Designing a minibinder for a Chitinophaga putative hydrolase

The target is a lipid-binding putative hydrolase from Chitinophaga, possibly one domain of it: MITIMHKRYLTGILMAAAFVFSFSSCKKELPVVGNTAVVKMAGTWWVTMSLNGAPQLAGKHAKINTFNATADDGKELWIQDTGDLGFGFQSKANVNLADLTFTATNAKDVNSAATVTITAGKVFTGQGKSKGGHVTDSIYMELQISSNPGNKYVVSGILRTKFDEDDY

The starting minibinder is: DDKEFHKALKIAFKNAGISKQKFEWAYDMLAQFPKAFKAIKKIMKGMDPNSKEAKKLAKKVLKALMKYVKANN

Co-folded model of the target and the binder:
Amino acid sequence: MITIMHKRYLTGILMAAAFVFSFSSCKKELPVVGNTAVVKMAGTWWVTMSLNGAPQLAGKHAKINTFNATADDGKELWIQDTGDLGFGFQSKANVNLADLTFTATNAKDVNSAATVTITAGKVFTGQGKSKGGHVTDSIYMELQISSNPGNKYVVSGILRTKFDEDDY
Amino acid sequence: DDKEFHKALKIAFKNAGISKQKFEWAYDMLAQFPKAFKAIKKIMKGMDPNSKEAKKLAKKVLKALMKYVKANN
């Protein structure tokens, strides 16, 4: 929510932003813009995380988001952990649309001095199965955060569907 | 029109001391919310991007987006 300190214009801005963010209440995914070069790789994903085969977060599913970058050239994608994975990073990844892969090498986090490295990132169209048994996409990546050196996390899961019974 | 808004908002963010990376993130994040994007674009259209008001707008947009991200984990 935008706090308006001085002017009617700033109050209008806060009201507009609050209105939109109110529609995005609890458990909500980031909207997917359908006309982007990276639409096949964008969305909200239900994932789990492991370290050397050991489940992290007590095996709970976490939400992460992927979304378009302004260049819209099919070569970049934002990867966003809003906090469910425990890192809270926002970093760009490099995309190869031919095989739906993505990588990052010491990509700067927007919110911290940490860097994010992603290897073996890939989206698998139609190869995921939701909690309720619906066909959806799947995602896989190997994640390293500079603040946790030496730890290579496996993060994998499925694209969130429109069905409530599929949410974790 | 979106190119004009992008340029104006970039100037406002720069004047607010916000890094290029944070601006790029904020713009792309805001674009995920079409109603908010359109509203801020409309307000910026009537505003000098070098003004004190534009700088305050930039700071509030960034703060709101960061708060939104934290509130939804």
């Amino acid at each position: 929510m935008i706090t308006i300190m001085h002017k009617r214009y700033l109050t209008g801005i806060l009201m507009a932003a609050a209105f939109v963010f109110s529609f995005s209440s609890c458990k909500k995914e980031l909207p997917v813009v359908g006309n982007t070069a990276v639409v096949k790789m964008a969305g909200t994903w239900w994932v789990t995380m492991s370290l050397n085969g050991a489940p992290q977060l007590a095996g709970k599913h976490a939400k992460i988001n992927t979304f378009n970058a302004t260049a819209d050239d099919g070569k970049e994608l934002w990867i966003q952990d809003t906090g469910d994975l425990g890192f809270g990073f926002q970093s760009k990844a490099n995309v190869n649309l031919a095989d739906l892969t993505f990588t990052a090498t010491n990509a700067k986090d927007v919110n911290s001095a940490a860097t994010v490295t992603i290897t073996a990132g890939k989206v698998f169209t139609g190869q995921g199965k939701s909690k309720g048994g619906h066909v959806t996409d799947s995602i896989y990546m190997e994640l390293q955060i500079s603040s946790n050196p030496g730890n290579k996390y496996v993060v994998s899961g499925i694209l969130r569907t429109k069905f409530d019974e599929d949410d974790y | 029109d979106d190119k004009e808004f992008h340029k104006a908002l970039k100037i406002a963010f720069k004047n607010a001391g916000i890094s290029k990376q944070k601006f790029e993130w904020a713009y792309d994040m805001l674009a995920q919310f079409p109603k908010a994007f359109k509203a801020i674009k409309k307000i910026m259209k009537g505003m000098d991007p070098n003004s004190k008001e534009a700088k305050k707008l930039a700071k509030k947009v960034l703060k709101a987006l960061m708060k939104y991200v934290k509130a939804n984990n």

Every structure and every change in binding described here is a computed prediction, not a measurement.

1. What does Met66→Gln do in the binder's fourth helix? It is predicted to be tolerated, leaving the score about level. Methionine only grazes the target's Asn111 and glutamine finds no lasting partner, so there seems little to lose or gain. The starting sequence stays.

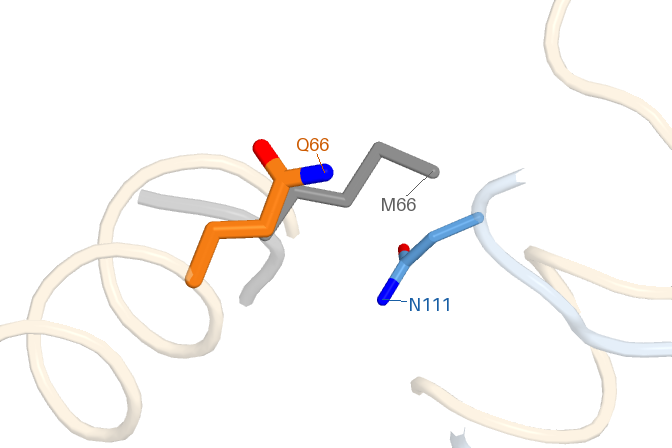
Met66→Gln near the target's Asn111, with the old side chain in gray, the new one in orange and target residues in blue. These views use one predicted model apiece and draw its polar contacts as dashes; the description keeps to bonds found in a majority of the models.

2. How does Gln21→Leu fare in the binder's second helix? It is far superior by the score and becomes the best design so far. Glutamine lies against the target's Lys108 and Val110 and hydrogen-bonds to the Lys108 backbone. Leucine gives up that bond but keeps both neighbors, whose nonpolar carbons probably suit it better. The binder also repositions, bringing its Asp28 against the target's Phe67, so the gain may not be purely local.

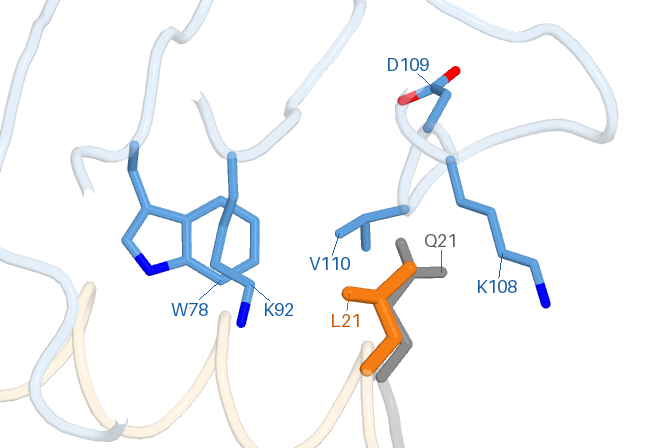
Gln21→Leu with the target's Trp78, Lys92, Lys108, Asp109 and Val110.

3. Does Leu65→Ile matter in the fourth helix? The score hardly moves: the edit is predicted to be tolerated, but is not kept. Leucine rests against the target's Phe23 and isoleucine against its Phe21, plausibly an even trade of hydrophobic contacts.

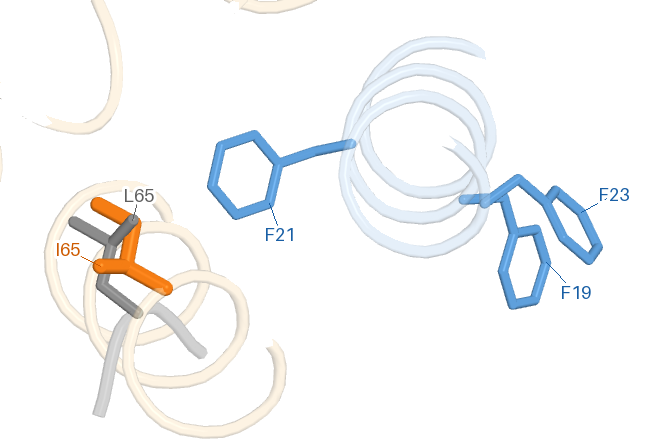
Leu65→Ile with the target's Phe19, Phe21 and Phe23.

4. What follows from Glu24→Gln in the second helix? This design is inferior by the score. Glutamate forms a salt bridge with the target's Lys92, which glutamine reduces to a hydrogen bond. Since the side chains have nearly the same shape, the negative charge is probably what counts.

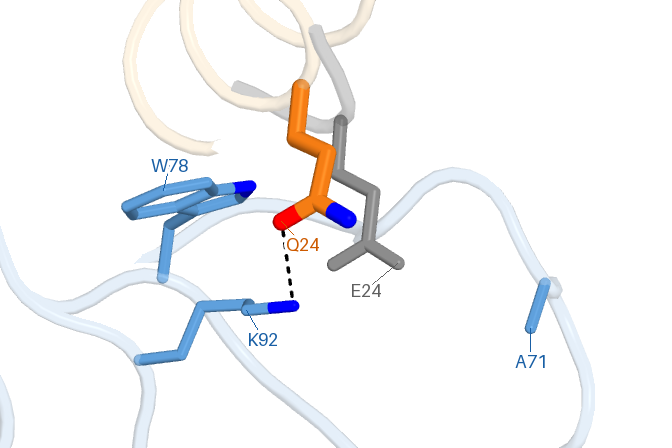
Glu24→Gln with the target's Ala71, Trp78 and Lys92.

5. And Asp28→Gln, one turn along that helix? It is predicted to be severely damaging. Aspartate nestles among the target's Phe67, Ala69, Thr70 and Trp78, hydrogen-bonding to Trp78 and to both the backbone and side chain of Thr70. With the longer, neutral glutamine, the binder cannot be placed reliably, which suggests that this site anchors it.

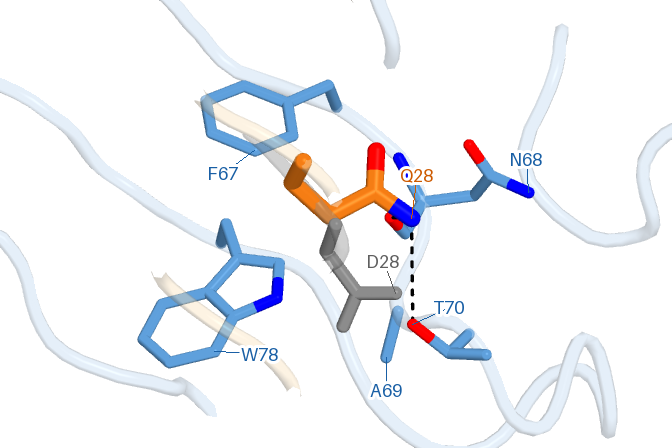
Asp28→Gln with the target's Phe67, Asn68, Ala69, Thr70 and Trp78.

6. What comes of Tyr68→Phe/Val69→Thr in the fourth helix? The pair is inferior by the score. Phenylalanine keeps tyrosine's contact with the target's Phe23 and adds Leu30, while threonine, like valine, meets the target's Thr82. However, the backbone of the binder's Asn72 loses its hydrogen bond to Thr82. That may contribute, but neither edit can be singled out.

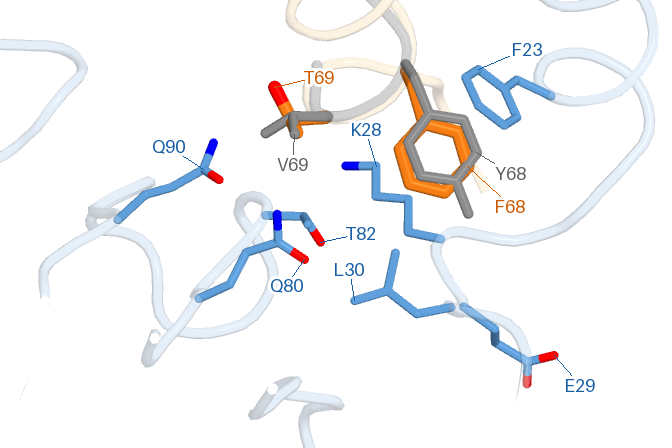
Tyr68→Phe/Val69→Thr with target residues including Phe23, Leu30 and Thr82.

7. How about Gln32→Asn/Asn73→Glu, in the second helix and at the binder's C-terminus? Together they are predicted to be damaging. Position 32 still reaches the target's Phe67, but position 73 leaves the target's Thr82 and Gly83 and merely brushes its Lys28. The binder also moves, so the cause remains uncertain.

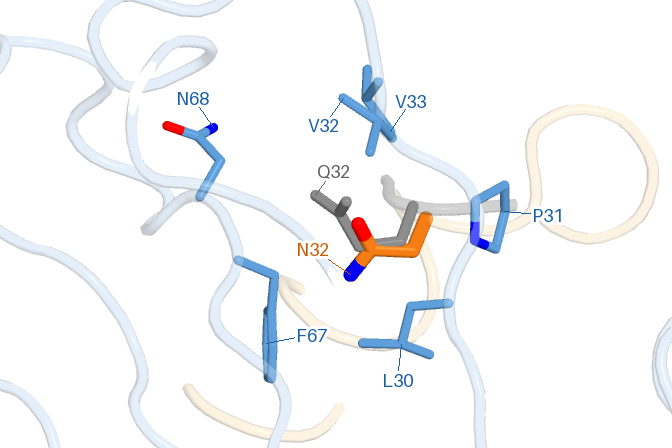
Gln32→Asn with target residues including Leu30, Pro31, Phe67 and Asn68.

8. Returning to the fourth helix, what does Leu65→Glu do? The result is far inferior by the score. Leucine's contact with the target's Phe23 disappears, and glutamate settles against nothing in its place. Given that isoleucine is accepted, the likely trouble is a charge facing a hydrophobic surface.

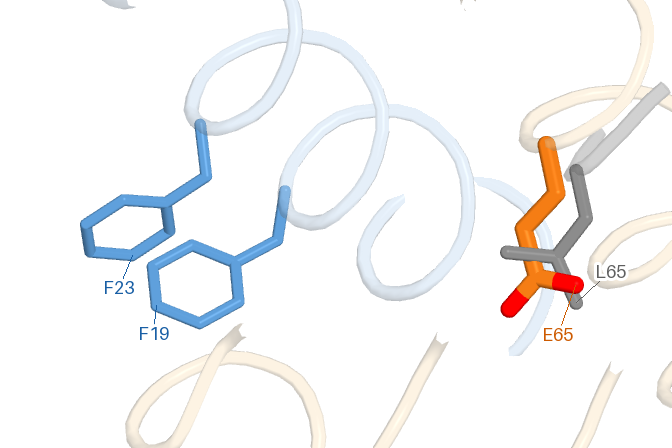
Leu65→Glu with the target's Phe19 and Phe23.

9. Where does Leu21→Val lead in the second helix? It is predicted to be damaging. Leucine spans the target's Lys108 and Val110, whereas the shorter valine reaches only Lys108. Being hydrophobic is apparently not enough, as the side chain also needs length.

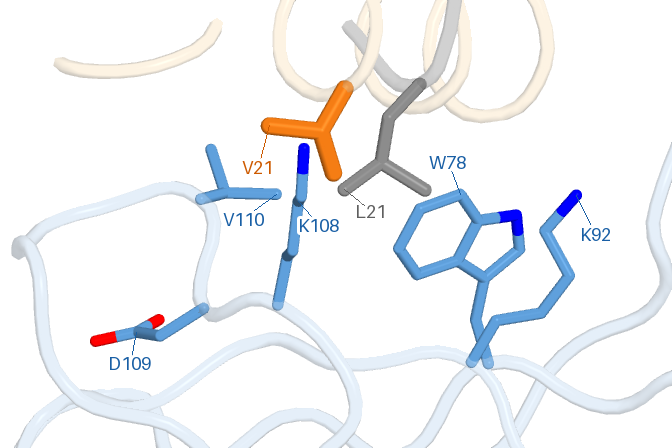
Leu21→Val with the target's Trp78, Lys92, Lys108, Asp109 and Val110.

10. Next door, what is the effect of Lys22→Ile? The prediction is that it is highly damaging. Lysine lies along the target's Val110, which isoleucine scarcely reaches. A long, flexible chain may fit better than a branched one, though this contact alone hardly explains so large a drop.

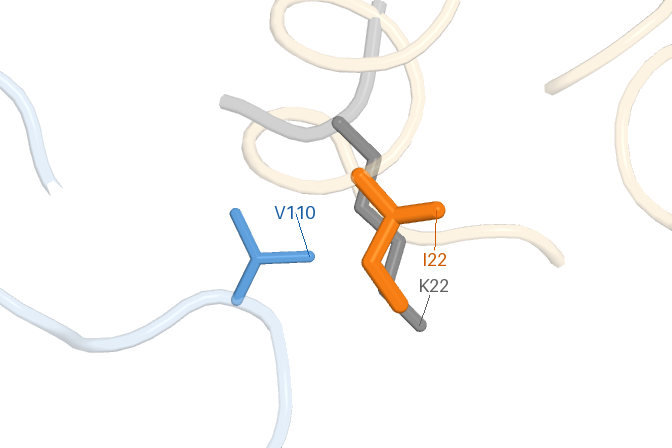
Lys22→Ile with the target's Val110.

11. What happens with Trp25→Val/Asp28→Lys, both in the second helix? This design is far inferior by the score, and no trustworthy arrangement of the complex emerges. Tryptophan had covered the target's Trp78, Gln90 and Val110, a span too broad for valine, while lysine reverses the charge facing Thr70. Changing Asp28 alone can already unseat the binder, so the separate cost of losing Trp25 is unknown.

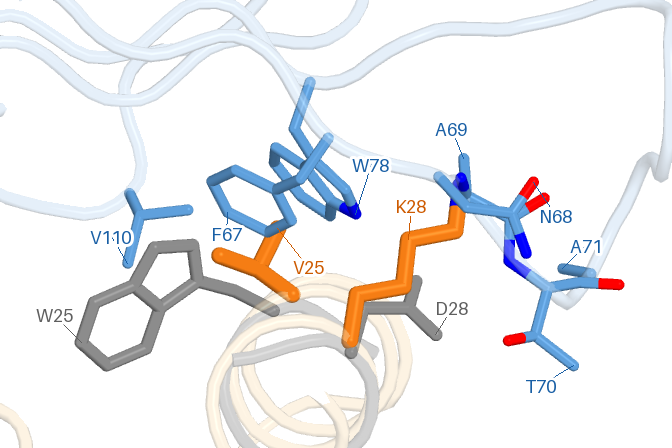
Trp25→Val/Asp28→Lys laid onto the earlier design's pose, with target residues including Phe67, Thr70, Trp78 and Val110.

12. How does the binder take Phe33→Gln/Met66→Glu, in the loop after the second helix and in the fourth helix? The combination is predicted to be damaging. Phenylalanine sits against the target's Phe23 and Cys26, while glutamine only skims its Leu30 and Pro31. Position 66 remains marginal to the target's Asn111. Losing the aromatic ring is a plausible cause, but the new charge could also contribute.

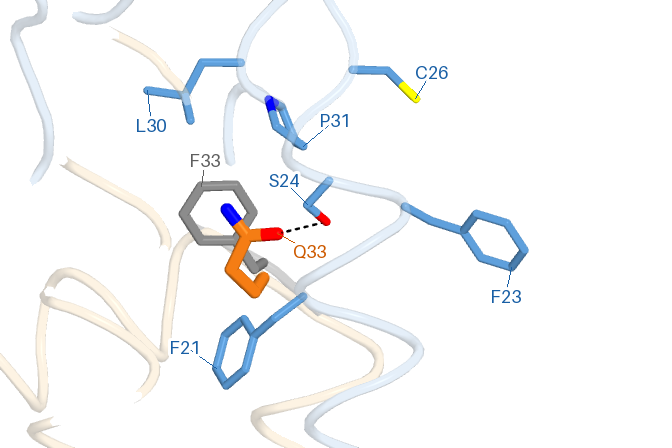
Phe33→Gln with target residues including Phe23, Cys26, Leu30 and Pro31.

13. Back in the second helix, what about Glu24→Val? By the score it is far inferior. The salt bridge to the target's Lys92 is gone, and valine makes only glancing contact with Lys92 and Trp78. The binder's Asp28 also loses packing against the target's Phe67 and Thr70. Glutamine probably costs less here because it can still hydrogen-bond.

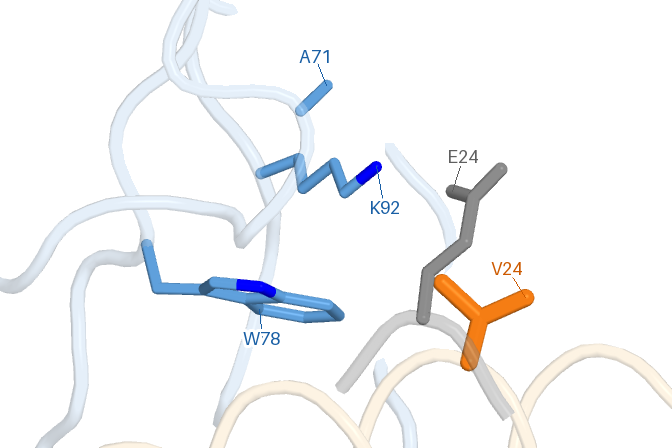
Glu24→Val with the target's Ala71, Trp78 and Lys92.

14. What does Asp28→Glu bring to the same helix? It is predicted to be strongly damaging. Glutamate keeps the charge, the neighbors and the hydrogen bonds to the target's Thr70, but loses the bond to Trp78. With glutamine and lysine also faring badly, the site appears to need aspartate's short reach.

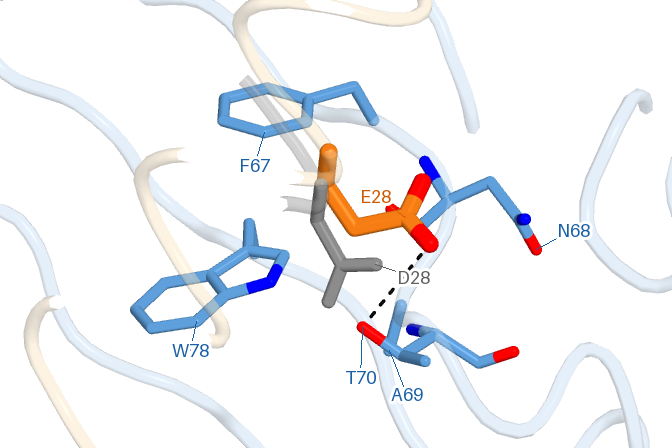
Asp28→Glu with the target's Phe67, Asn68, Ala69, Thr70 and Trp78.

15. And the adjacent edit, Tyr27→Glu? This one is far inferior by the score. Tyrosine leans on the target's Thr70, which glutamate hardly contacts. The ring probably supplies useful cover, and another negative charge beside the binder's Glu24 and Asp28 may be unwelcome.

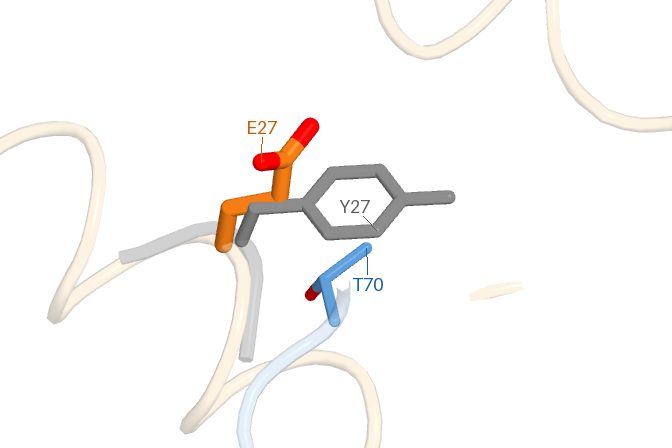
Tyr27→Glu with the target's Thr70.

16. How does Val69→Ala play out in the fourth helix? It is predicted to be very damaging. Valine's side chain presses against the target's Thr82, whereas alanine holds it only by a backbone hydrogen bond. New hydrogen bonds elsewhere do not compensate, suggesting that valine's nonpolar bulk matters.

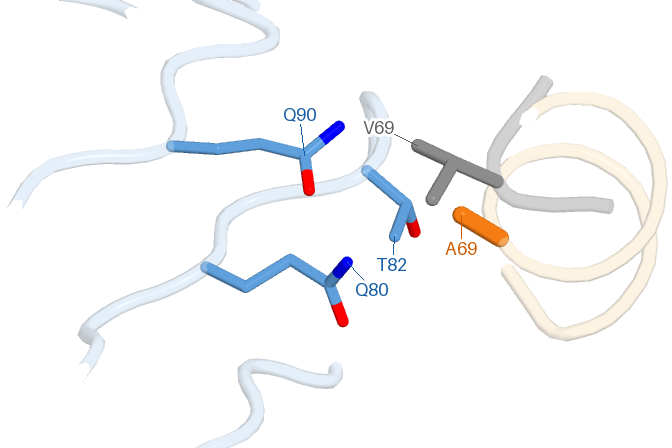
Val69→Ala with the target's Gln80, Thr82 and Gln90.

17. What does His6→Tyr do in the binder's first helix? It is predicted to be advantageous and joins Leu21 in the best design so far. Histidine has no consistent partner, but the larger tyrosine reaches the target's Thr70, and the binder's Glu24 gains contact with the target's Ala71. The edit seems to widen an existing patch.

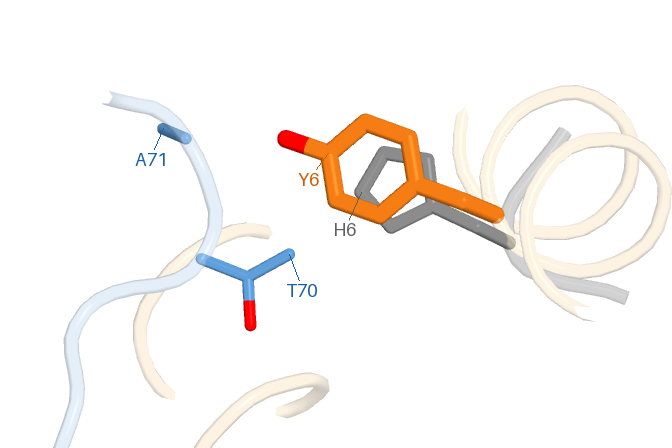
His6→Tyr with the target's Thr70 and Ala71.

18. What results from Glu53→Lys/Leu65→Ala, both in the fourth helix? The pair is superior by the score and is carried forward. Position 53 stays clear of the target. Leu65, by now against the target's Phe19, gives way to an alanine that just brushes Phe21. The binder resettles, with its Leu30 and Ala64 meeting the target's Phe21 and its Ile40 meeting Ala17. A smaller side chain may make room for this, but the charge reversal could matter too.

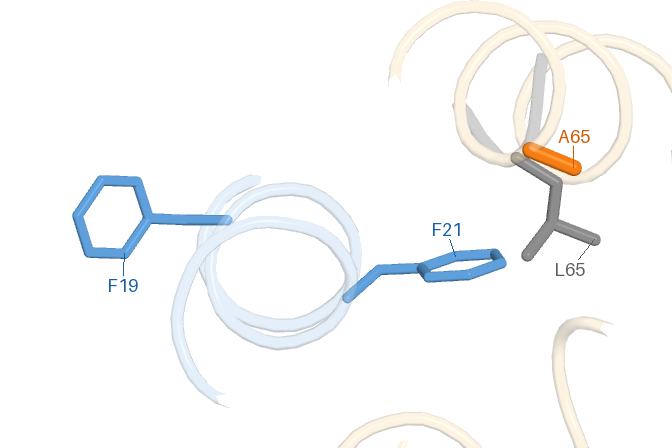
Leu65→Ala with the target's Phe19 and Phe21.

The best design overall carries His6→Tyr/Gln21→Leu/Glu53→Lys/Leu65→Ala. It is far superior to the start by the score, and its interface is predicted with confidence.

Its sequence is: DDKEFYKALKIAFKNAGISKLKFEWAYDMLAQFPKAFKAIKKIMKGMDPNSKKAKKLAKKVLKAAMKYVKANN

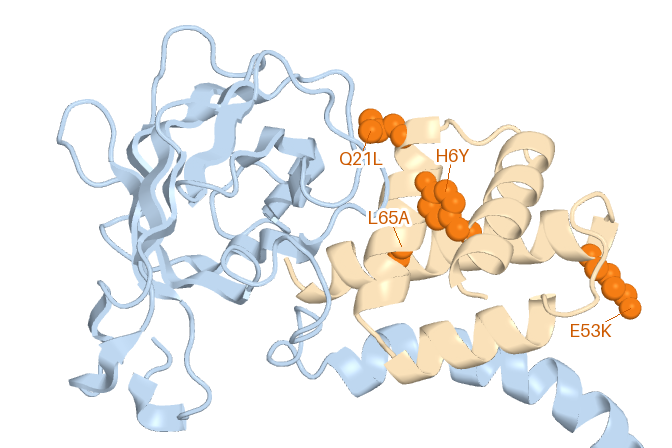
The whole final complex, with the target in pale blue, the binder in pale orange and the side chains that differ from the start as orange spheres.

What, then, does this target want? The predictions favor an interface built on the binder's second helix: a short acid, Asp28, bonded to the target's Thr70 and Trp78, and a negative Glu24 paired with its Lys92. They favor a leucine-sized hydrophobic residue at 21 and a long lysine at 22 against the target's Val110, with aromatic rings at 6 and 27 against Thr70. The binder's Trp25 spans the target's Trp78, Gln90 and Val110, although it is never tested alone.

Further out, the predictions favor valine at 69 against the target's Thr82 and nonpolar residues at 33 and 65 facing the hydrophobic stretch around its Phe21, with the evidence for Phe33 and Ala65 coming only from paired edits. They disfavor lengthening Asp28, removing the charge at 24, shortening 21 or 69, and placing isoleucine at 22 or glutamate at 27 or 65.